Reshaping a minibinder against a bacterial inclusion body protein

The target, a bacterial inclusion body protein or possibly one domain of it: MTTQSATSSAADSAAPGVIINIAVDAAYLASQQSGPYAGTGIYMMDNGLVSGCLGEGGAELSSVVNAGFGVAFNVNPIQMLEGNYTVQIAGIELSSGTNIFGNRGFPAPPTAPSPYQWLGTATEQGSCIYQIKIGVQGPDTDMVYFWWDPKLTCVD

The starting binder, 68 residues long: NEEEEDKEKLKKFFKFLGMLLENLELYIEKKNIERIKITAKVISKRLKYLKKFLKKVKKRKKKKKKKN

Modelled complex:
Amino acid sequence: MTTQSATSSAADSAAPGVIINIAVDAAYLASQQSGPYAGTGIYMMDNGLVSGCLGEGGAELSSVVNAGFGVAFNVNPIQMLEGNYTVQIAGIELSSGTNIFGNRGFPAPPTAPSPYQWLGTATEQGSCIYQIKIGVQGPDTDMVYFWWDPKLTCVD
Amino acid sequence: NEEEEDKEKLKKFFKFLGMLLENLELYIEKKNIERIKITAKVISKRLKYLKKFLKKVKKRKKKKKKKN
């Protein structure tokens, strides 16, 4: 019954080591001016299995990933079914600390079909404060942008 | 068409809702109270919008039936 596929799971273990899901109160944020995130309307969650995936709610998530594993990002509006809101990732880059993504570069849109909006691979141990920037647009407004600095730690 | 757009919106909605429920299950297992509260709040807000969406879909179908 317990058929372990450890020897063949290298190809199957291409799945991300951590998935970061961001829910956005698009109705609220679309009515604001672009700028640094002011503390209302962004909620980050992850599925980290490594201890230390702690954080205050909202935008101060501190995630942990093992070296060699992927980091996936999704952003979605809370008002997904109402009001025709658009929420998208506009950039992810190093703010301070260790460049845990190394020469492969920071997370970017995947080039092949993917269930994840942005993907990167953590290759260097250390603590990374990254800046994530999102765009939020309502049906009758220009897109506005918000950014903030969560944390990712790459461990052995 | 509207019906295909509705189906596509619902697919995306439930896909993300499924991810939120998996996050909630993990946070309950880890006894992380603050993360439970945040995740539940997001799920609750999304379910309110699902209710509004289903009412709108029902209204549009009623309108179409009367256009004979």

The binder lays two helices across strands and loops of the target, meeting nonpolar side chains such as Met45, Ile78 and Leu81, the ring of Tyr43, and polar ones such as Asn21, Asn76 and Glu82. All structures and outcomes here are model predictions, untested by experiment. Each trial changes binder residues in the parent, the best design so far.

Lys41→Arg replaces a second-helix lysine that grazes target Tyr43. Keep or toss? Toss; predicted binding worsens. The arginine finds no lasting partner, though losing so faint a contact hardly explains the decline.

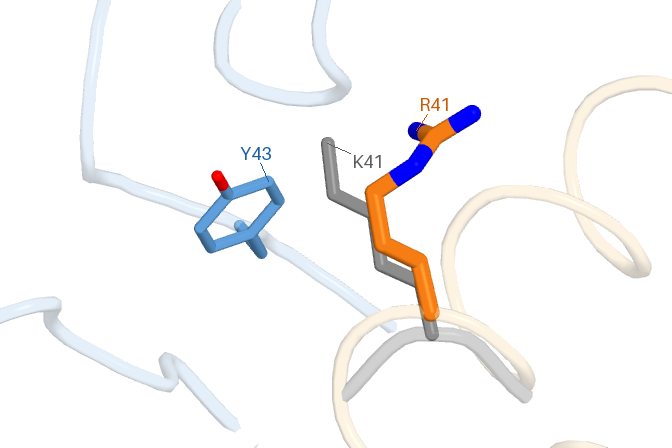
Lys41→Arg beside target Tyr43, with the old side chain gray, the new one orange and target residues blue. Dashes in these pictures mark polar contacts in a single prediction; some don't hold up in repeat predictions, and the text doesn't count them.

Lys12 brushes target Met80, while Phe13 and Phe53, one on each helix, rest against target Leu81. Does Lys12→Phe/Phe13→Val/Phe53→Val hurt or help? It hurts predicted binding badly, and no reliable pose emerges. Valines may be too short to cover Leu81, but this trial cannot separate the three changes.

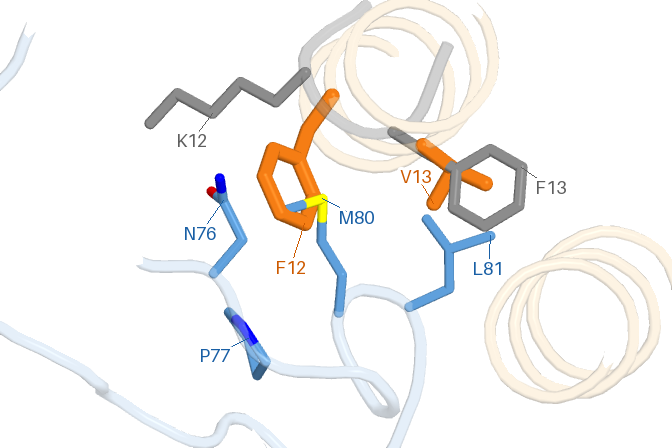
Lys12→Phe and Phe13→Val laid onto the parent's pose, near target Met80 and Leu81.

Binder Leu10 and Leu50 also flank target Leu81. Does Leu10→Ile/Leu50→Phe push affinity up or down? Far down, in the prediction. Phe50 still reaches Leu81, but Ile10 does not hold on, and binder Met19 leaves target Asn21. This cluster seems to need the right shapes as well as nonpolar character.

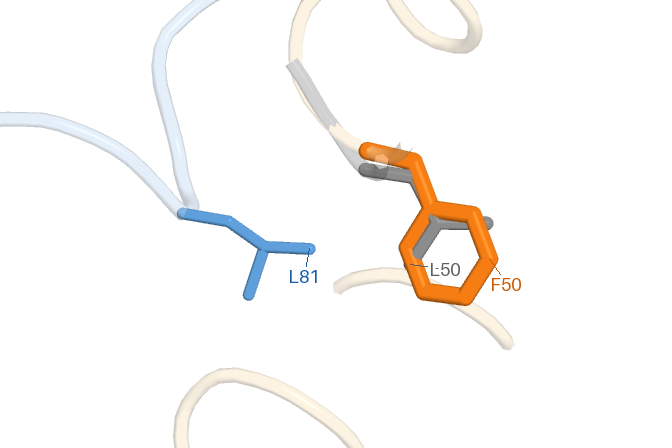
Leu50→Phe beside target Leu81.

Phe16, on the first helix, lies across target Asn21, Ala23 and Asn76. Does binding rise after Phe16→Glu? No, it is predicted to fall. The glutamate hydrogen-bonds to Asn76 and touches target Met80, but gives up Asn21 and Ala23. The polar bond probably cannot repay the surface that the ring covered.

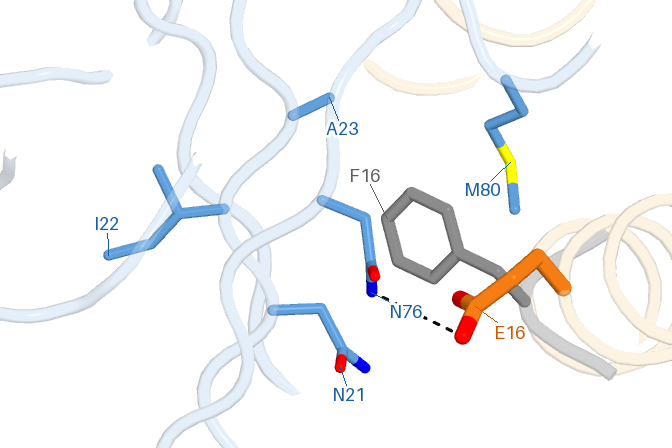
Phe16→Glu among target Asn21, Ala23, Asn76 and Met80.

Leu10 meets target Leu81. Tyr27 and Thr39 lean on target Met45, and Tyr27 also hydrogen-bonds to the backbone of target Asp46. Does Leu10→Phe/Tyr27→Trp/Thr39→Met outperform the parent? No, it is predicted to do far worse, with no trustworthy pose. All three replacements are larger, so crowding is plausible, though none can be singled out.

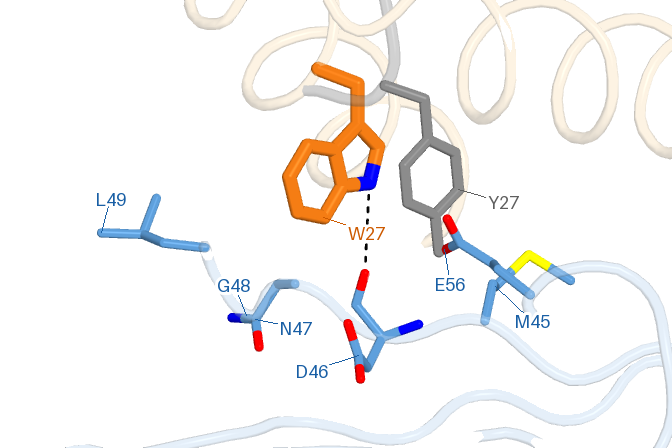
Tyr27→Trp near target Met45 and Asp46.

Phe16 covers target Asn21, Ala23 and Asn76, and Met19 shares Asn21. Is there any benefit from Phe16→Tyr/Met19→Val? No predicted benefit, and no harm. Tyr16 sits against target Asn76 and Met80, Val19 only skims Asn21, and binder Lys9 reaches target Leu81. Keeping an aromatic ring at position 16 may be what makes the pair tolerable. The parent stays.

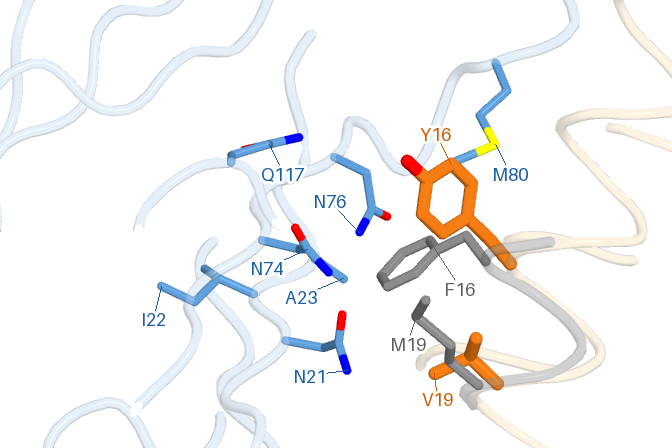
Phe16→Tyr and Met19→Val near target Asn21, Asn76 and Met80.

Along the first helix, Phe16 covers the target's Asn21 patch, Asn23 lightly touches target Asn21, Met45, Asp46 and Asn47, and Leu26 rests on Asn47. Should Phe16→Arg/Asn23→Val/Leu26→Glu be kept or tossed? Tossed; predicted binding is far worse and the pose is uncertain. Putting charges in place of two nonpolar contacts is a likely cause.

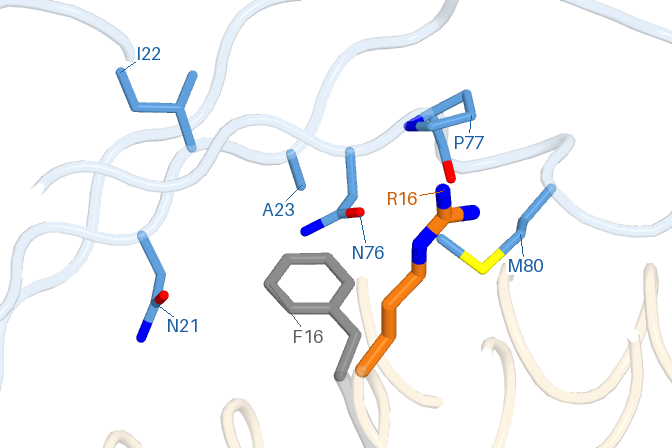
Phe16→Arg laid onto the parent's pose, near target Asn21, Ala23 and Asn76.

Lys45, on the second helix, lies along target Ile78. Does Lys45→Glu hurt or help? It hurts, by prediction. The glutamate scarcely reaches Ile78, and binder Tyr49 loses its hydrogen bond to target Gln79. A shorter, acidic side chain probably covers Ile78 poorly and may be repelled by nearby target Asp25.

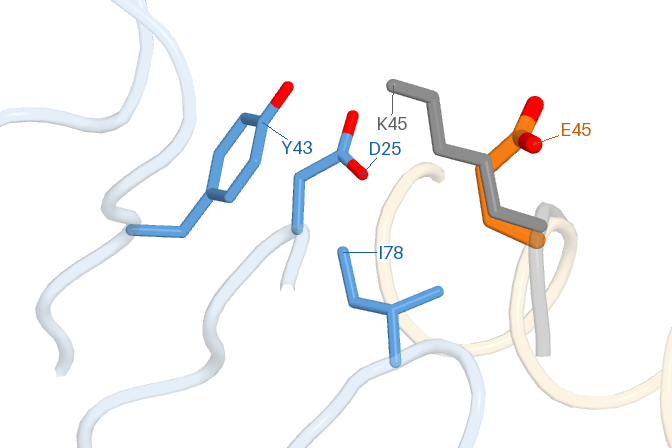
Lys45→Glu near target Asp25, Tyr43 and Ile78.

Lys12 makes only glancing contact with target Met80. Does Lys12→Tyr move affinity up or down? Sharply down, as modelled, with no dependable pose. The contacts do not explain why so peripheral a change costs so much.

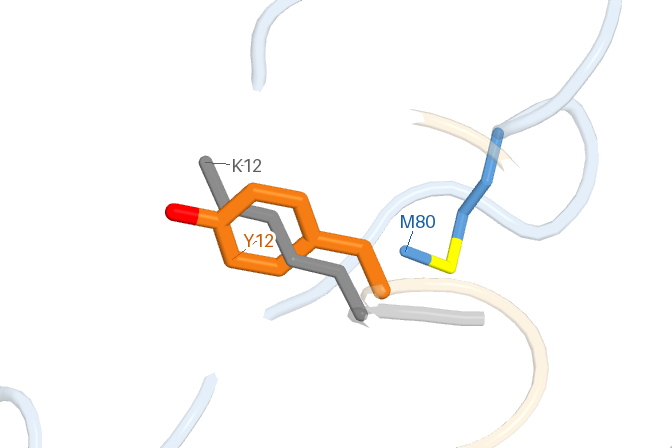
Lys12→Tyr beside target Met80.

On the second helix, Ile38 sits against target Tyr43 and Gly57, and Lys52 brushes target Glu82. Does binding rise after Ile38→Val/Lys52→Arg? Yes, it is predicted to rise, and this becomes the parent. Val38 keeps Tyr43 and meets target Gly58, while Arg52 forms a salt bridge with Glu82, although some first-helix contacts lapse. The charge pair, a closer fit of the smaller valine, or both could be responsible.

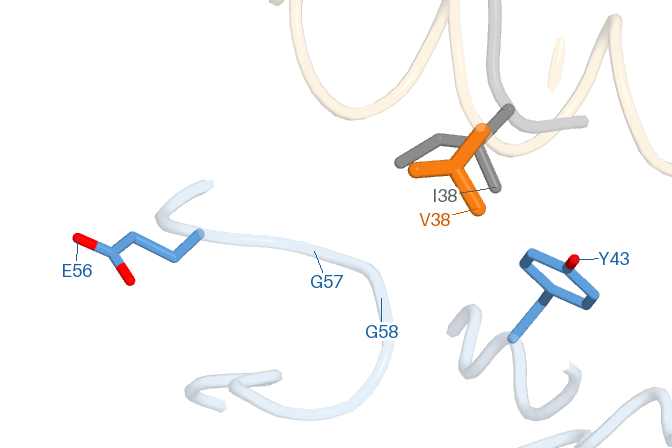
Ile38→Val near target Tyr43, Gly57 and Gly58.

Lys12 grazes target Met80, and Phe16 now rests on target Asn21. Tyr49 spans target Ile78, Gln79 and Glu82, hydrogen-bonding to Gln79. Does Lys12→Phe/Phe16→Met/Tyr49→Thr outperform the parent? No, it underperforms in the prediction. Phe12 and Met16 both settle on Met80, while Thr49 keeps only a Gln79 contact, without the hydrogen bond. Extra coverage of Met80 apparently cannot make up for the two original rings.

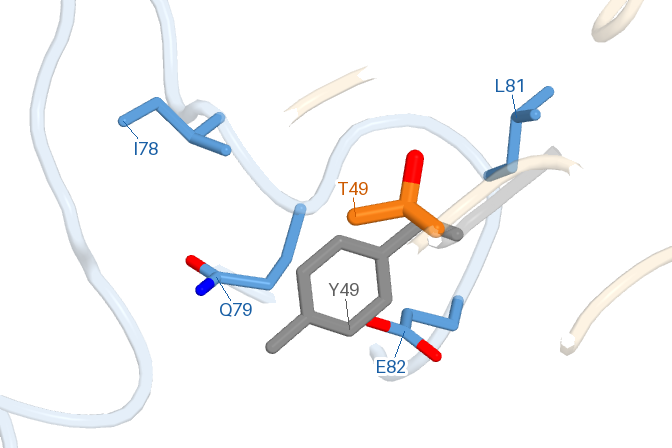
Tyr49→Thr near target Ile78, Gln79 and Glu82.

Phe13 and Phe53 hold target Leu81, while Lys45 lies on target Ile78 and now forms a salt bridge with target Asp25. Does Phe13→Ala/Lys45→Ile/Phe53→Trp bring any benefit? None; it is a large predicted liability, and the binder finds no convincing placement. Shrinking one ring and enlarging the other may spoil the fit around Leu81, and the lost salt bridge could also matter.

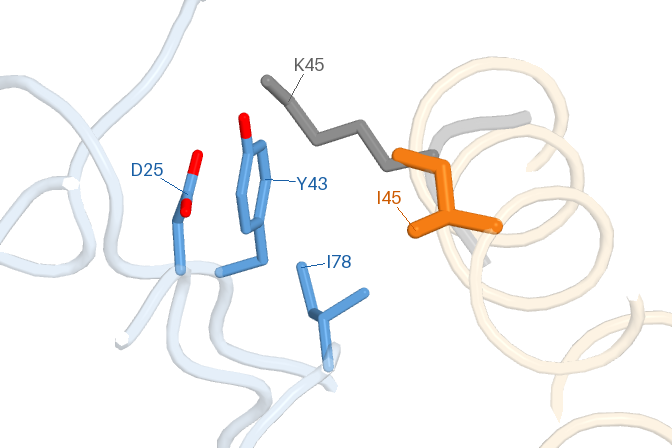
Lys45→Ile near target Asp25, Tyr43 and Ile78.

Arg46, on the second helix, hydrogen-bonds to the backbone of target Pro77 and presses against target Ile78 and Met80. Is Arg46→Ala one to keep or toss? Keep; predicted binding improves, making this the parent. The alanine hardly touches Ile78, but the pose shifts, and binder Met19 and Leu26 regain target Asn21 and Asn47 as some contacts near target Gly55 go. Perhaps burying a charge beside nonpolar residues cost more than the hydrogen bond returned.

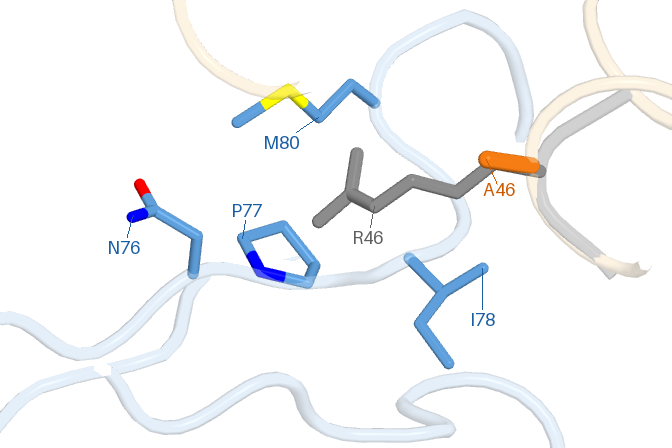
Arg46→Ala near target Pro77, Ile78 and Met80.

Leu26 rests on Asn47 in a target loop. Does Leu26→Met hurt or help? Neither, in the prediction, so the parent stands. Methionine keeps the contact, and binder Asn23 gains hydrogen bonds while binder Lys41 loses a salt bridge to target Glu56. Either nonpolar side chain seems to serve.

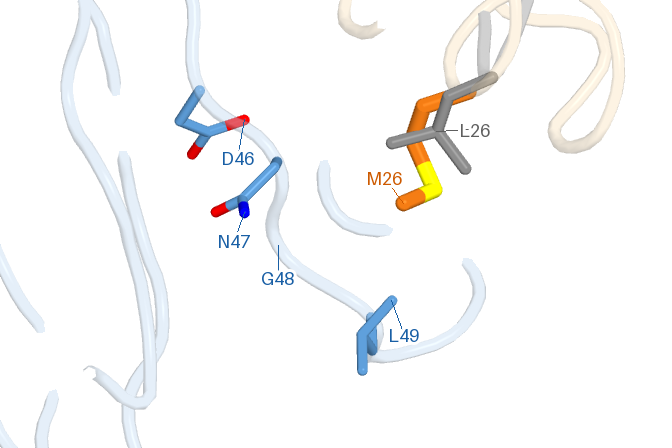
Leu26→Met beside target Asn47 and Leu49.

Tyr27 engages target Met45 and the Asp46 backbone. Asn32, in the binder's loop, skims target Val50, Ser51 and Gly52, and Leu50 meets target Leu81. Does Tyr27→Leu/Asn32→His/Leu50→Ala push affinity up or down? Far down, the prediction says. Leu27 makes no lasting contact, His32 stays peripheral, and Ala50 only just reaches Leu81. Weakening both ends of the interface together is the likely cause.

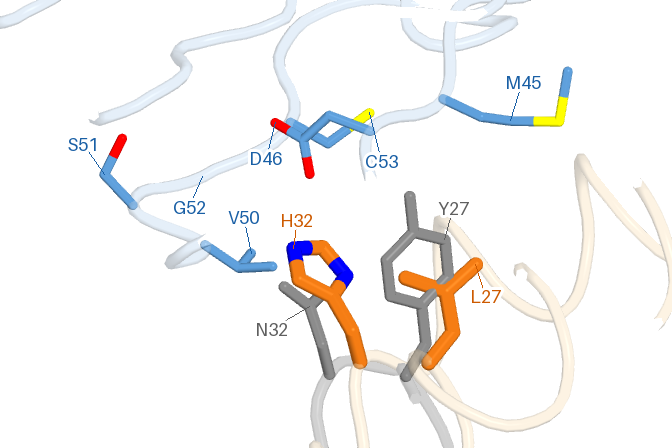
Asn32→His and Tyr27→Leu near target Met45, Asp46, Val50 and Cys53.

In this parent, Lys41 lies against target Tyr43 and pairs with target Glu56. Does binding rise after Lys41→Gln? No, predicted binding stays flat, and the lysine is retained. Glutamine loses the salt bridge and only grazes Tyr43, suggesting that this charge pair contributes little.

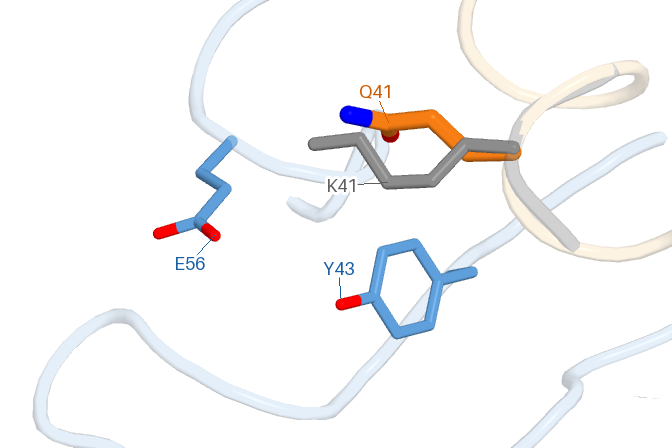
Lys41→Gln near target Tyr43 and Glu56.

Phe13 and Phe53 still bracket target Leu81. Does Phe13→Val/Phe53→Val, this time with Lys12 intact, outperform the parent? No, it is predicted to fall far short, again without a reliable pose. The two valines are enough to do the damage, presumably by leaving Leu81 uncovered, though their separate shares remain unknown.

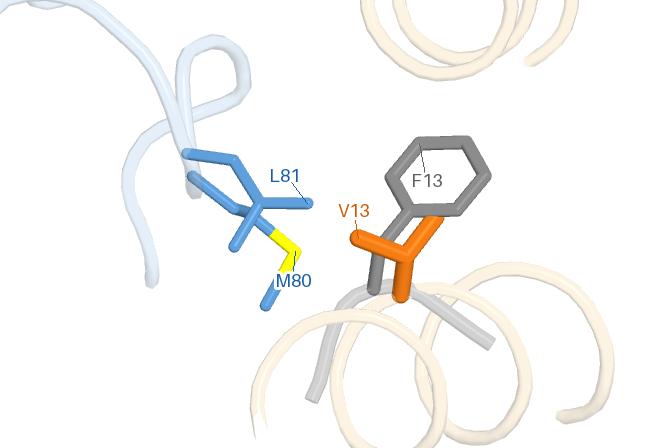
Phe13→Val near target Met80 and Leu81.

On the second helix, Thr39 touches target Met45, Lys45 lies along target Ile78, and Ala46 brushes Ile78. Is there any benefit from Thr39→Ala/Lys45→Leu/Ala46→Met? Yes, a predicted benefit, and all three are carried forward. Leu45 rests on Ile78, and Met46 lightly touches Ile78 and target Met80. Ala39 loosens from target Met45 as binder Val38 moves onto it, and binder Phe13 gains Met80. A more nonpolar face probably suits this patch, but no single change can take the credit.

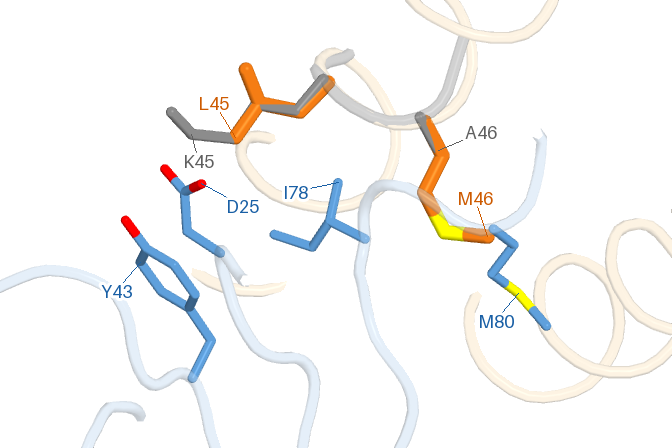
Lys45→Leu and Ala46→Met near target Tyr43, Ile78 and Met80.

That variant is the best overall. It carries Ile38→Val/Thr39→Ala/Lys45→Leu/Arg46→Met/Lys52→Arg, has a confidently modelled interface, and is predicted to bind far better than the starting design.

Its sequence: NEEEEDKEKLKKFFKFLGMLLENLELYIEKKNIERIKVAAKVISLMLKYLKRFLKKVKKRKKKKKKKN

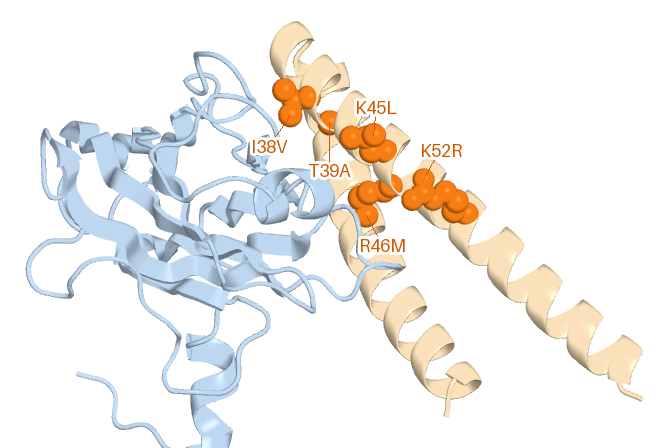
The final complex, with the target pale blue, the binder pale orange and the side chains that differ from the start as orange spheres.

The predictions favor a close nonpolar fit around target Leu81, supplied by binder Leu10, Phe13, Leu50 and Phe53. Every variant that resized or reshaped this group fared far worse, although each carried several changes. They also favor an aromatic ring at binder position 16, over target Asn21, Ala23, Asn76 and Met80, and leucine or methionine at position 26, beside target Asn47.

Around target Tyr43, Met45 and Ile78, the favored design uses nonpolar side chains: binder Leu20, Val38, Val42, Leu45 and Met46, with a small alanine at 39. Its polar links include binder Tyr27 to the target Asp46 backbone and Tyr49 to target Gln79, each from a ring that also covers surface, along with salt bridges from binder Arg35 and Arg52 to target Asp46 and Glu82.

The predictions argue against glutamate at binder positions 16 and 45, arginine at 41 and 46, and tyrosine at 12. Above all, they argue against shrinking both phenylalanines that flank target Leu81.